# Tuning a minibinder against a stress responsive barrel protein

The target was a stress responsive alpha-beta barrel domain-containing protein from Bacillota.

Target sequence: MIKHIVAWNFKEEISQEENCNNAKKVKEELEGLKAKIKEIRTIEVIIEPLKSGSFDVVLVSEFDSVETLQAYQIHEEHLRVSSFVGSVLRNRKCIDYEI

Starting binder: SRAERRAQIKAERAAFLARVARRLKRYRLEIERELREAEAAGDERAIRRVERRGRRIFARYYNDFKRRLREFAEALYEALGGVMTEEVMDMDTQ

Backbone model:
Amino acid sequence: MIKHIVAWNFKEEISQEENCNNAKKVKEELEGLKAKIKEIRTIEVIIEPLKSGSFDVVLVSEFDSVETLQAYQIHEEHLRVSSFVGSVLRNRKCIDYEI
Amino acid sequence: SRAERRAQIKAERAAFLARVARRLKRYRLEIERELREAEAAGDERAIRRVERRGRRIFARYYNDFKRRLREFAEALYEALGGVMTEEVMDMDTQ
């Protein structure tokens, strides 16, 4: 089992109100991939993480194997959503580990 | 100029991602159709054969995809004067 954790920050030039709306859209789009990409075991996006942390948006997901994680990453629906995420968020960090 | 080269690299990357997404969608739909046909026929050997071919196709595309993203990141790194930036690091990921 593979844990795939990704975190981002808001872009500094985007207003707080716009960032809030974008975070909600990012959550909707990424979590919506569960219905579209069979390789996803679990997926959750946290858009109001505790302020003691360093990141503004966090994805927590699980996959059965490295193979299914890779199939997710190149899936056409993921590429579409990833393009949107990259347009509104920055400073992407990723932690992948086997459970 | 550096700014023009930077913009060109980003545009080429976006175009590449669009082509990959379109081709993989086509292959995925084809594989899904073949799986439905094999499942309807109860043909376990056909199911395994289609699954193996699908895995081979997507593994090849994944490897090429990662190599190409690294090439875009390297091109941007050089266009920015050999400076590692958040933007360069983000090019090698999705």

All structures and outcomes here were computed predictions, not measurements.

## 1. Tyr62Lys and Gln94Trp

The binder's Tyr62, on helix 2, lay against target Gln70, Gln73 and Ile74, hydrogen-bonding to Gln73. Its last residue, Gln94, touched target Leu79.

The double mutant was predicted to grip far less tightly, so the start remained the working design. The mutant could not be placed reliably on the target, and neither mutation could be blamed alone.

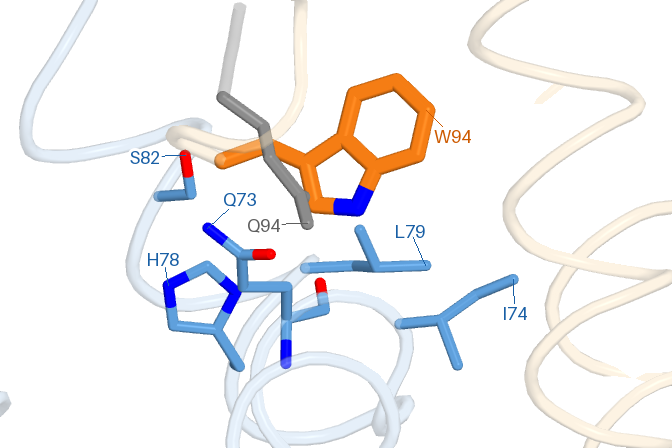
Gln94Trp overlaid on the earlier pose near target Gln73, His78 and Leu79, with the old side chain gray, the new one orange and target residues blue. These views use one predicted model apiece and draw its polar contacts as dashes; only those that persist from model to model count as bonds in the text.

## 2. Tyr61Glu

Tyr61, on binder helix 2, only grazed target Ile74. With Tyr61Glu, the binder ranked higher in predicted binding and became the working design.

Glutamate also just grazed Ile74, so the benefit may have been indirect. Binder Glu86 gained contact with target Arg90 and a hydrogen bond to the Asn91 backbone, while binder Gln94 traded its backbone hydrogen bond with target Arg92 for a bond to Ser83.

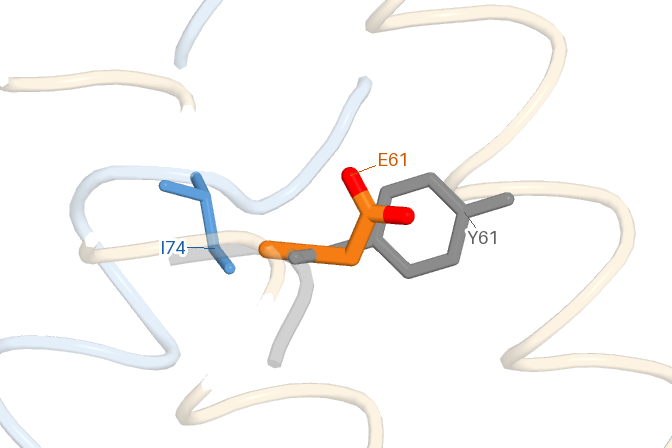
Tyr61Glu beside target Ile74.

## 3. Tyr62Arg

Binder Tyr62 still met target Gln70, Gln73 and Ile74. Versus the working design, Tyr62Arg was probably an equally good binder, and it was not kept.

Arginine lost Gln73 but retained the other two, suggesting that its long side chain could stand in for the ring.

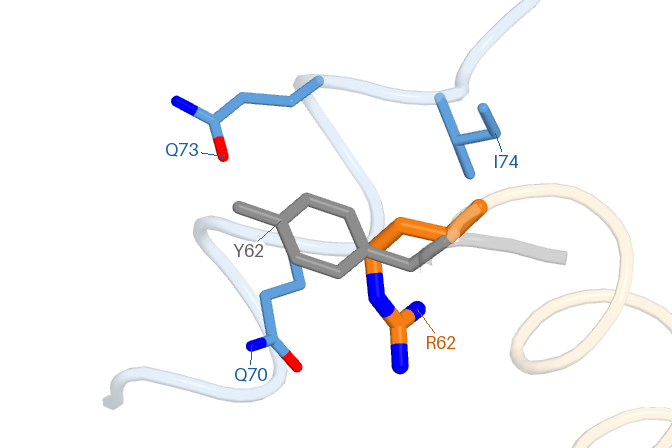
Tyr62Arg with target Gln70, Gln73 and Ile74.

## 4. Arg28Ser

Arg28, on binder helix 1, rested on and hydrogen-bonded to target His75, and formed a salt bridge with Glu76. Predicted binding was severely impaired in the serine mutant, which was dropped.

Serine made no lasting target contact, probably being too short and lacking the charge to pair with Glu76. Binder Gln94 also lost its bond to target Ser83.

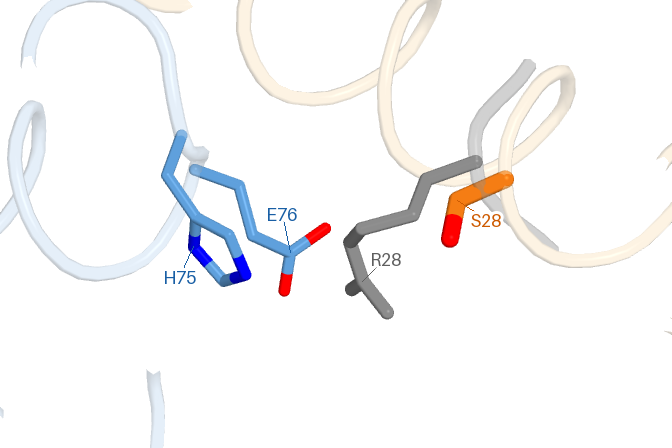
Arg28Ser with target His75 and Glu76.

## 5. Arg55His

Arg55, on binder helix 2, leaned against target Glu67. Following Arg55His, the binder was expected to hold about as tightly, and the working design stood.

Histidine kept the contact and added a hydrogen bond to Glu67, apparently worth little, as often happens where water competes for polar groups.

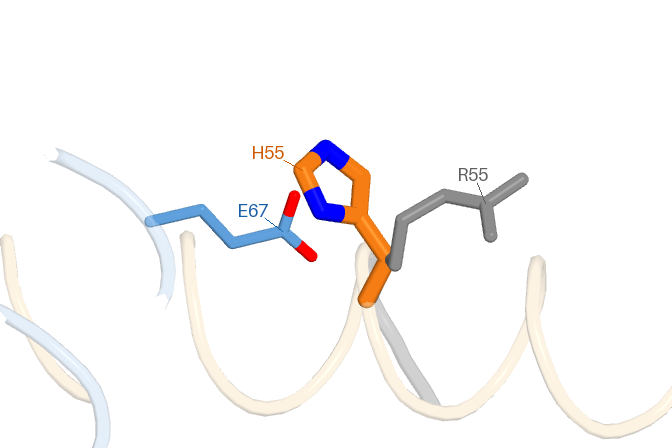
Arg55His beside target Glu67.

## 6. Arg28Gly

This mutation removed the binder side chain that engaged target His75 and Glu76. The glycine form was predicted to grip far less tightly and was discarded.

Like serine, glycine held neither residue. It can also destabilize a helix, but the shared result pointed to the missing arginine contacts.

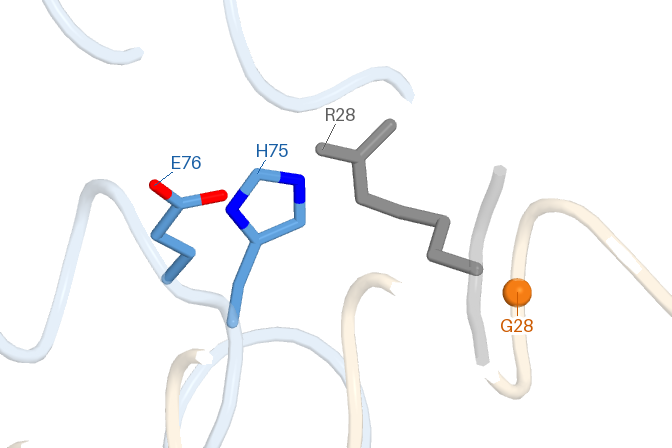
Arg28Gly with target His75 and Glu76.

## 7. Leu24Met

Leu24, on binder helix 1, sat against target Ile74. With Leu24Met, predicted binding ranked above the working design, and the mutation was carried forward.

Methionine kept that contact, while binder Val20 reached target Leu79 and binder Gln94 lost its bond to target Ser83. The flexible, unbranched side chain may have let the hydrophobic surfaces settle together.

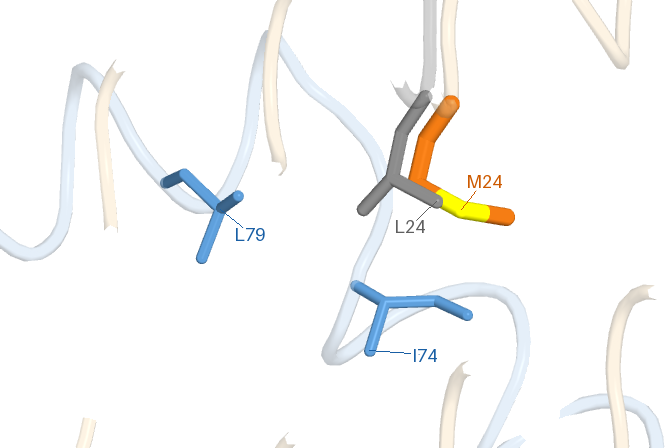
Leu24Met near target Ile74 and Leu79.

## 8. Leu17Ile and Phe58Val

Binder Leu17, on helix 1, brushed target Leu79, and binder Phe58, on helix 2, brushed target Ile74. Versus the working design, this mutant was probably the stronger binder, and both mutations were kept.

Ile17 lightly touched target Leu79 and Ser83, while Val58 nestled against target Gln70 and Ala71. Binder Val20 gained target Ile74, and binder Gln94 regained target Ser83. In exchange, the binder lost Arg28's hydrogen bond to target His75, Arg55's packing against target Glu67 and Tyr62's against target Ile74. The smaller valine may have fitted the target helix better, but neither mutation was tested alone.

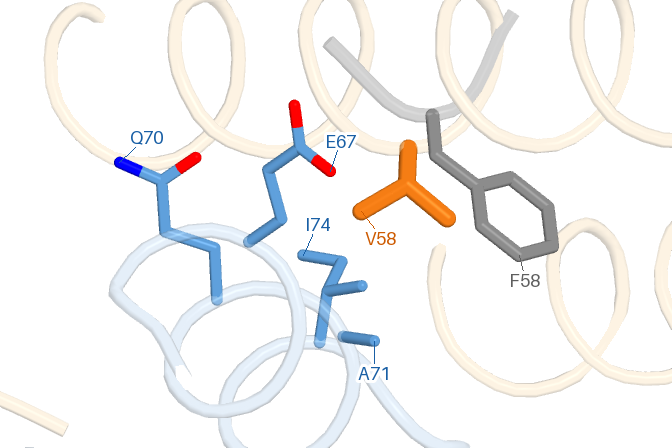
Phe58Val among target Glu67, Gln70, Ala71 and Ile74.

## 9. Phe65Leu

Phe65, on binder helix 2, spanned target Ile74 and Leu79. Modelled binding was essentially unchanged with leucine, so phenylalanine stayed.

Leucine held only Ile74. Binder Glu61 now pressed on that residue too, perhaps offsetting the loss.

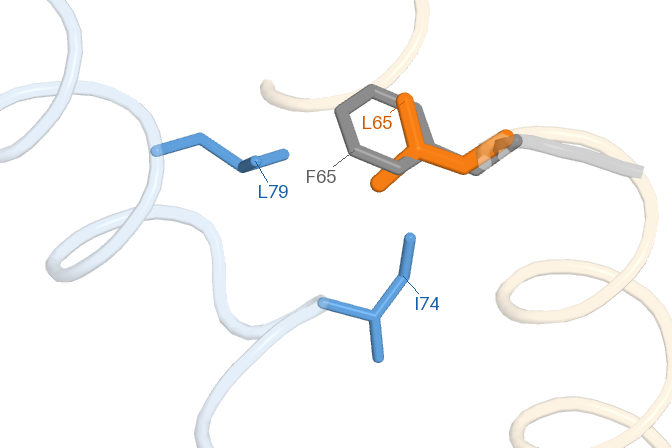
Phe65Leu with target Ile74 and Leu79.

## 10. Ala21Tyr

Ala21, on binder helix 1, touched target Glu76 and Leu79. Following Ala21Tyr, the binder was expected to bind about as tightly, and alanine was retained.

Tyrosine kept Glu76 and exchanged Leu79 for target Arg80, with other contacts shifting elsewhere. The ring seemingly found room without adding a net benefit.

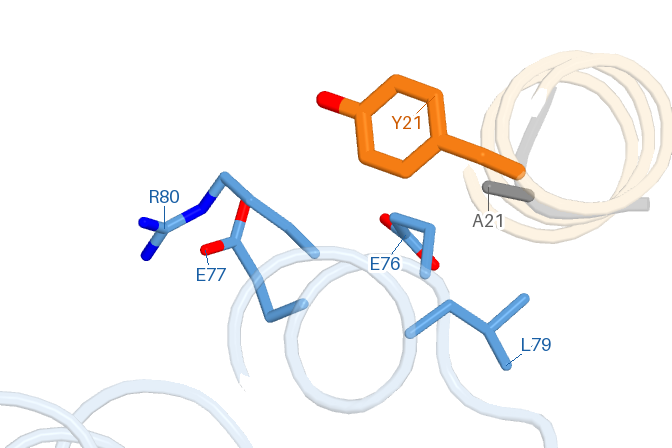
Ala21Tyr near target Glu76, Leu79 and Arg80.

## 11. Glu86Asp

Glu86, on binder helix 3, lay against target Arg90 and Asn91, forming a salt bridge with the arginine. The aspartate form was predicted to grip about as tightly and was not adopted.

Although shorter, it preserved the salt bridge and the Asn91 contact, suggesting that charge mattered more than reach.

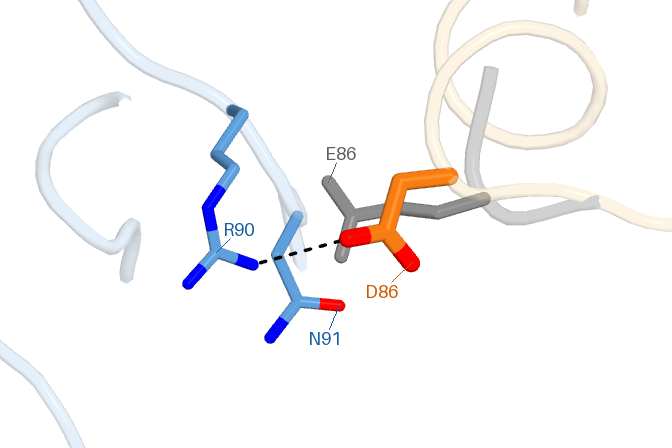
Glu86Asp with target Arg90 and Asn91.

## 12. Gln94Ile

Binder Gln94 now rested on target Ser82 and hydrogen-bonded to it and Ser83. With Gln94Ile, the binder likely ranked alongside the working design, which stayed in place.

Isoleucine has no polar side-chain group, but it touched target Gln73 and made a backbone hydrogen bond to Ser82, possibly an even trade.

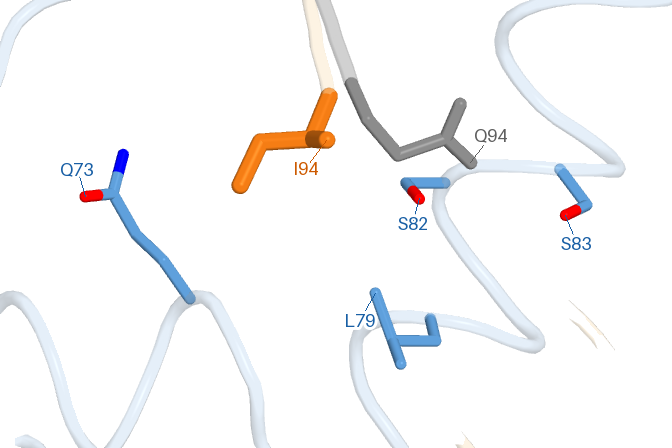
Gln94Ile near target Gln73, Ser82 and Ser83.

## 13. Arg55Gly

By now, binder Arg55 only skimmed target Glu67. Versus the working design, Arg55Gly was probably an equally good binder, and it was set aside.

Glycine made no persistent target contact, but there was apparently little to lose here.

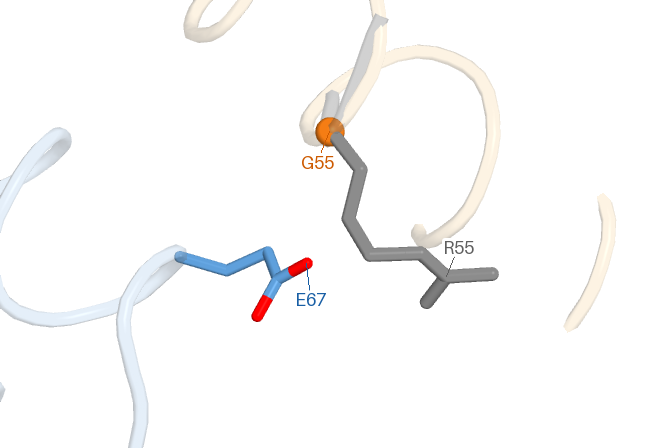
Arg55Gly beside target Glu67.

## 14. Thr93Ser

Thr93, in the binder's tail, lay against Arg92 in a target loop. Predicted binding was effectively unchanged with serine, and threonine remained.

Serine made the same contact, so threonine's extra methyl group seemed dispensable.

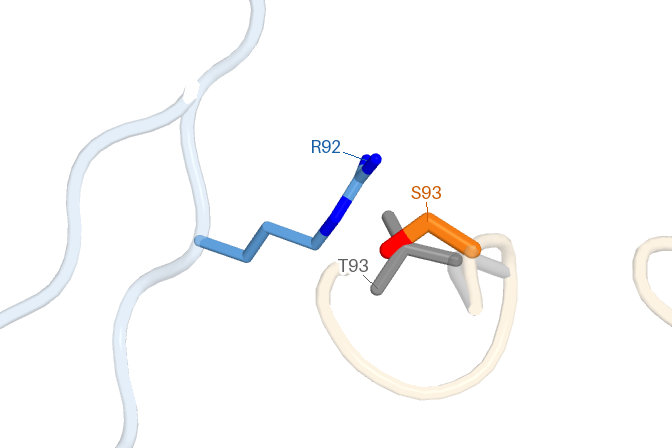
Thr93Ser beside target Arg92.

## 15. Lys25Arg

Lys25, on binder helix 1, touched target Glu76. Following Lys25Arg, binding was expected to match the working design, which kept its lysine.

Arginine maintained the contact, and binder Ile17 settled against target Leu79. Both long, positive side chains probably suited the acidic neighbor similarly.

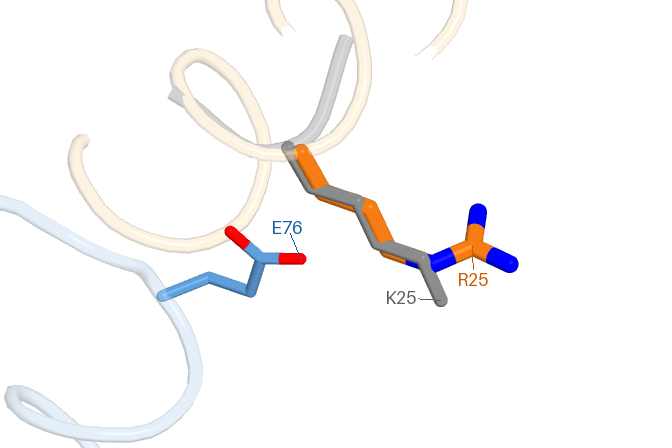
Lys25Arg beside target Glu76.

## 16. Glu61Gln and Tyr62Phe

Binder Glu61 grazed target Ile74, while binder Tyr62 met target Gln70 and Gln73, hydrogen-bonding to the latter. The double mutant was predicted to grip about as tightly, and neither mutation was kept.

Gln61 still grazed Ile74. Phe62 lost the hydrogen bond but added packing against Ile74, while binder Ile17 engaged target Leu79 and binder Arg28 regained its bond to target His75. As with Tyr62Arg, the bond to Gln73 looked replaceable, though the paired mutations could have offset each other.

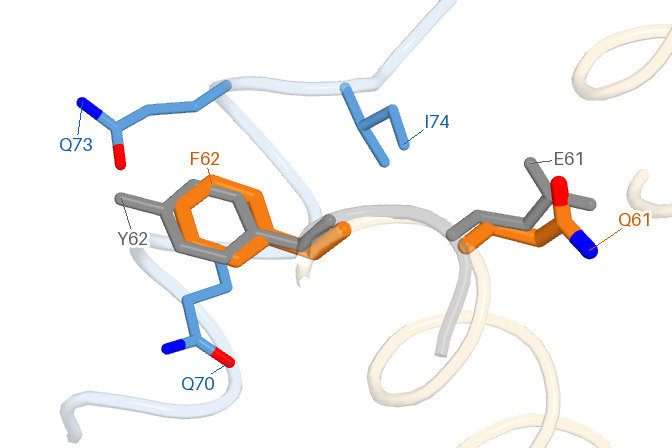
Tyr62Phe and Glu61Gln with target Gln70, Gln73 and Ile74.

## 17. Glu39Arg and Gln94Ile

Glu39, on binder helix 1, had no regular target partner, while binder Gln94 bonded to target Ser82 and Ser83. With both mutations, the binder likely ranked level with the working design and did not replace it.

Arg39 found no partner either, and Ile94 lay against target Gln73 and His78. The tail again seemed able to exchange hydrogen bonds for packing.

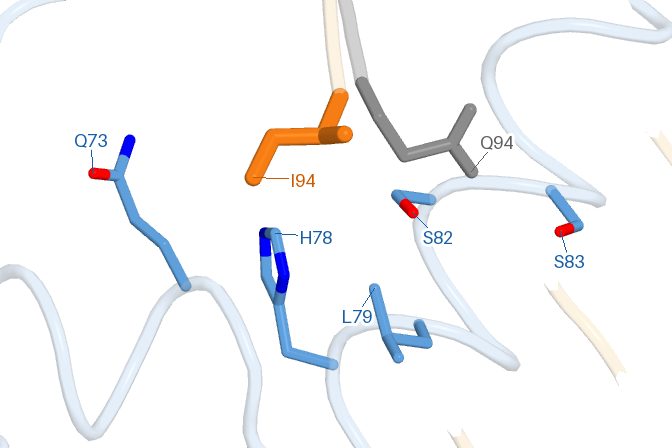
Gln94Ile near target Gln73, His78, Ser82 and Ser83.

## What this target wants from a binder

The best design overall was mutant 8, carrying Leu17Ile, Leu24Met, Phe58Val and Tyr61Glu. Its predicted binding ranked far above the start's, with a confidently modelled interface.

Final binder: SRAERRAQIKAERAAFIARVARRMKRYRLEIERELREAEAAGDERAIRRVERRGRRIVAREYNDFKRRLREFAEALYEALGGVMTEEVMDMDTQ

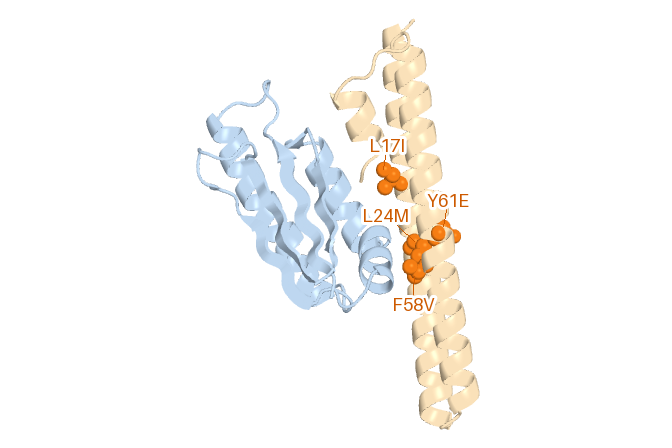
The final complex, with the target pale blue, the binder pale orange and side chains that differ from the start as orange spheres.

Most clearly, the predictions favored arginine at binder position 28, long and positive enough to engage target His75 and Glu76. They also favored hydrophobic cover for target Ile74 and Leu79, supplied by binder Val20, Ala21, Met24 and Phe65, with methionine preferred to leucine at 24. Glutamate beat tyrosine at binder position 61, and Val58, facing target Gln70 and Ala71, was favored together with binder Ile17.

Other binder positions allowed more choice: lysine or arginine at 25, tyrosine or arginine at 62, phenylalanine or leucine at 65, and either acidic residue at 86, opposite target Arg90. Binder Asp90, never varied, hydrogen-bonded to the backbone of target Asn91 and Arg92. Binder positions 21, 55, 93 and 94 tolerated their single substitutions without gain.

The predictions argued against serine or glycine at binder position 28, and against combining Tyr62Lys with Gln94Trp.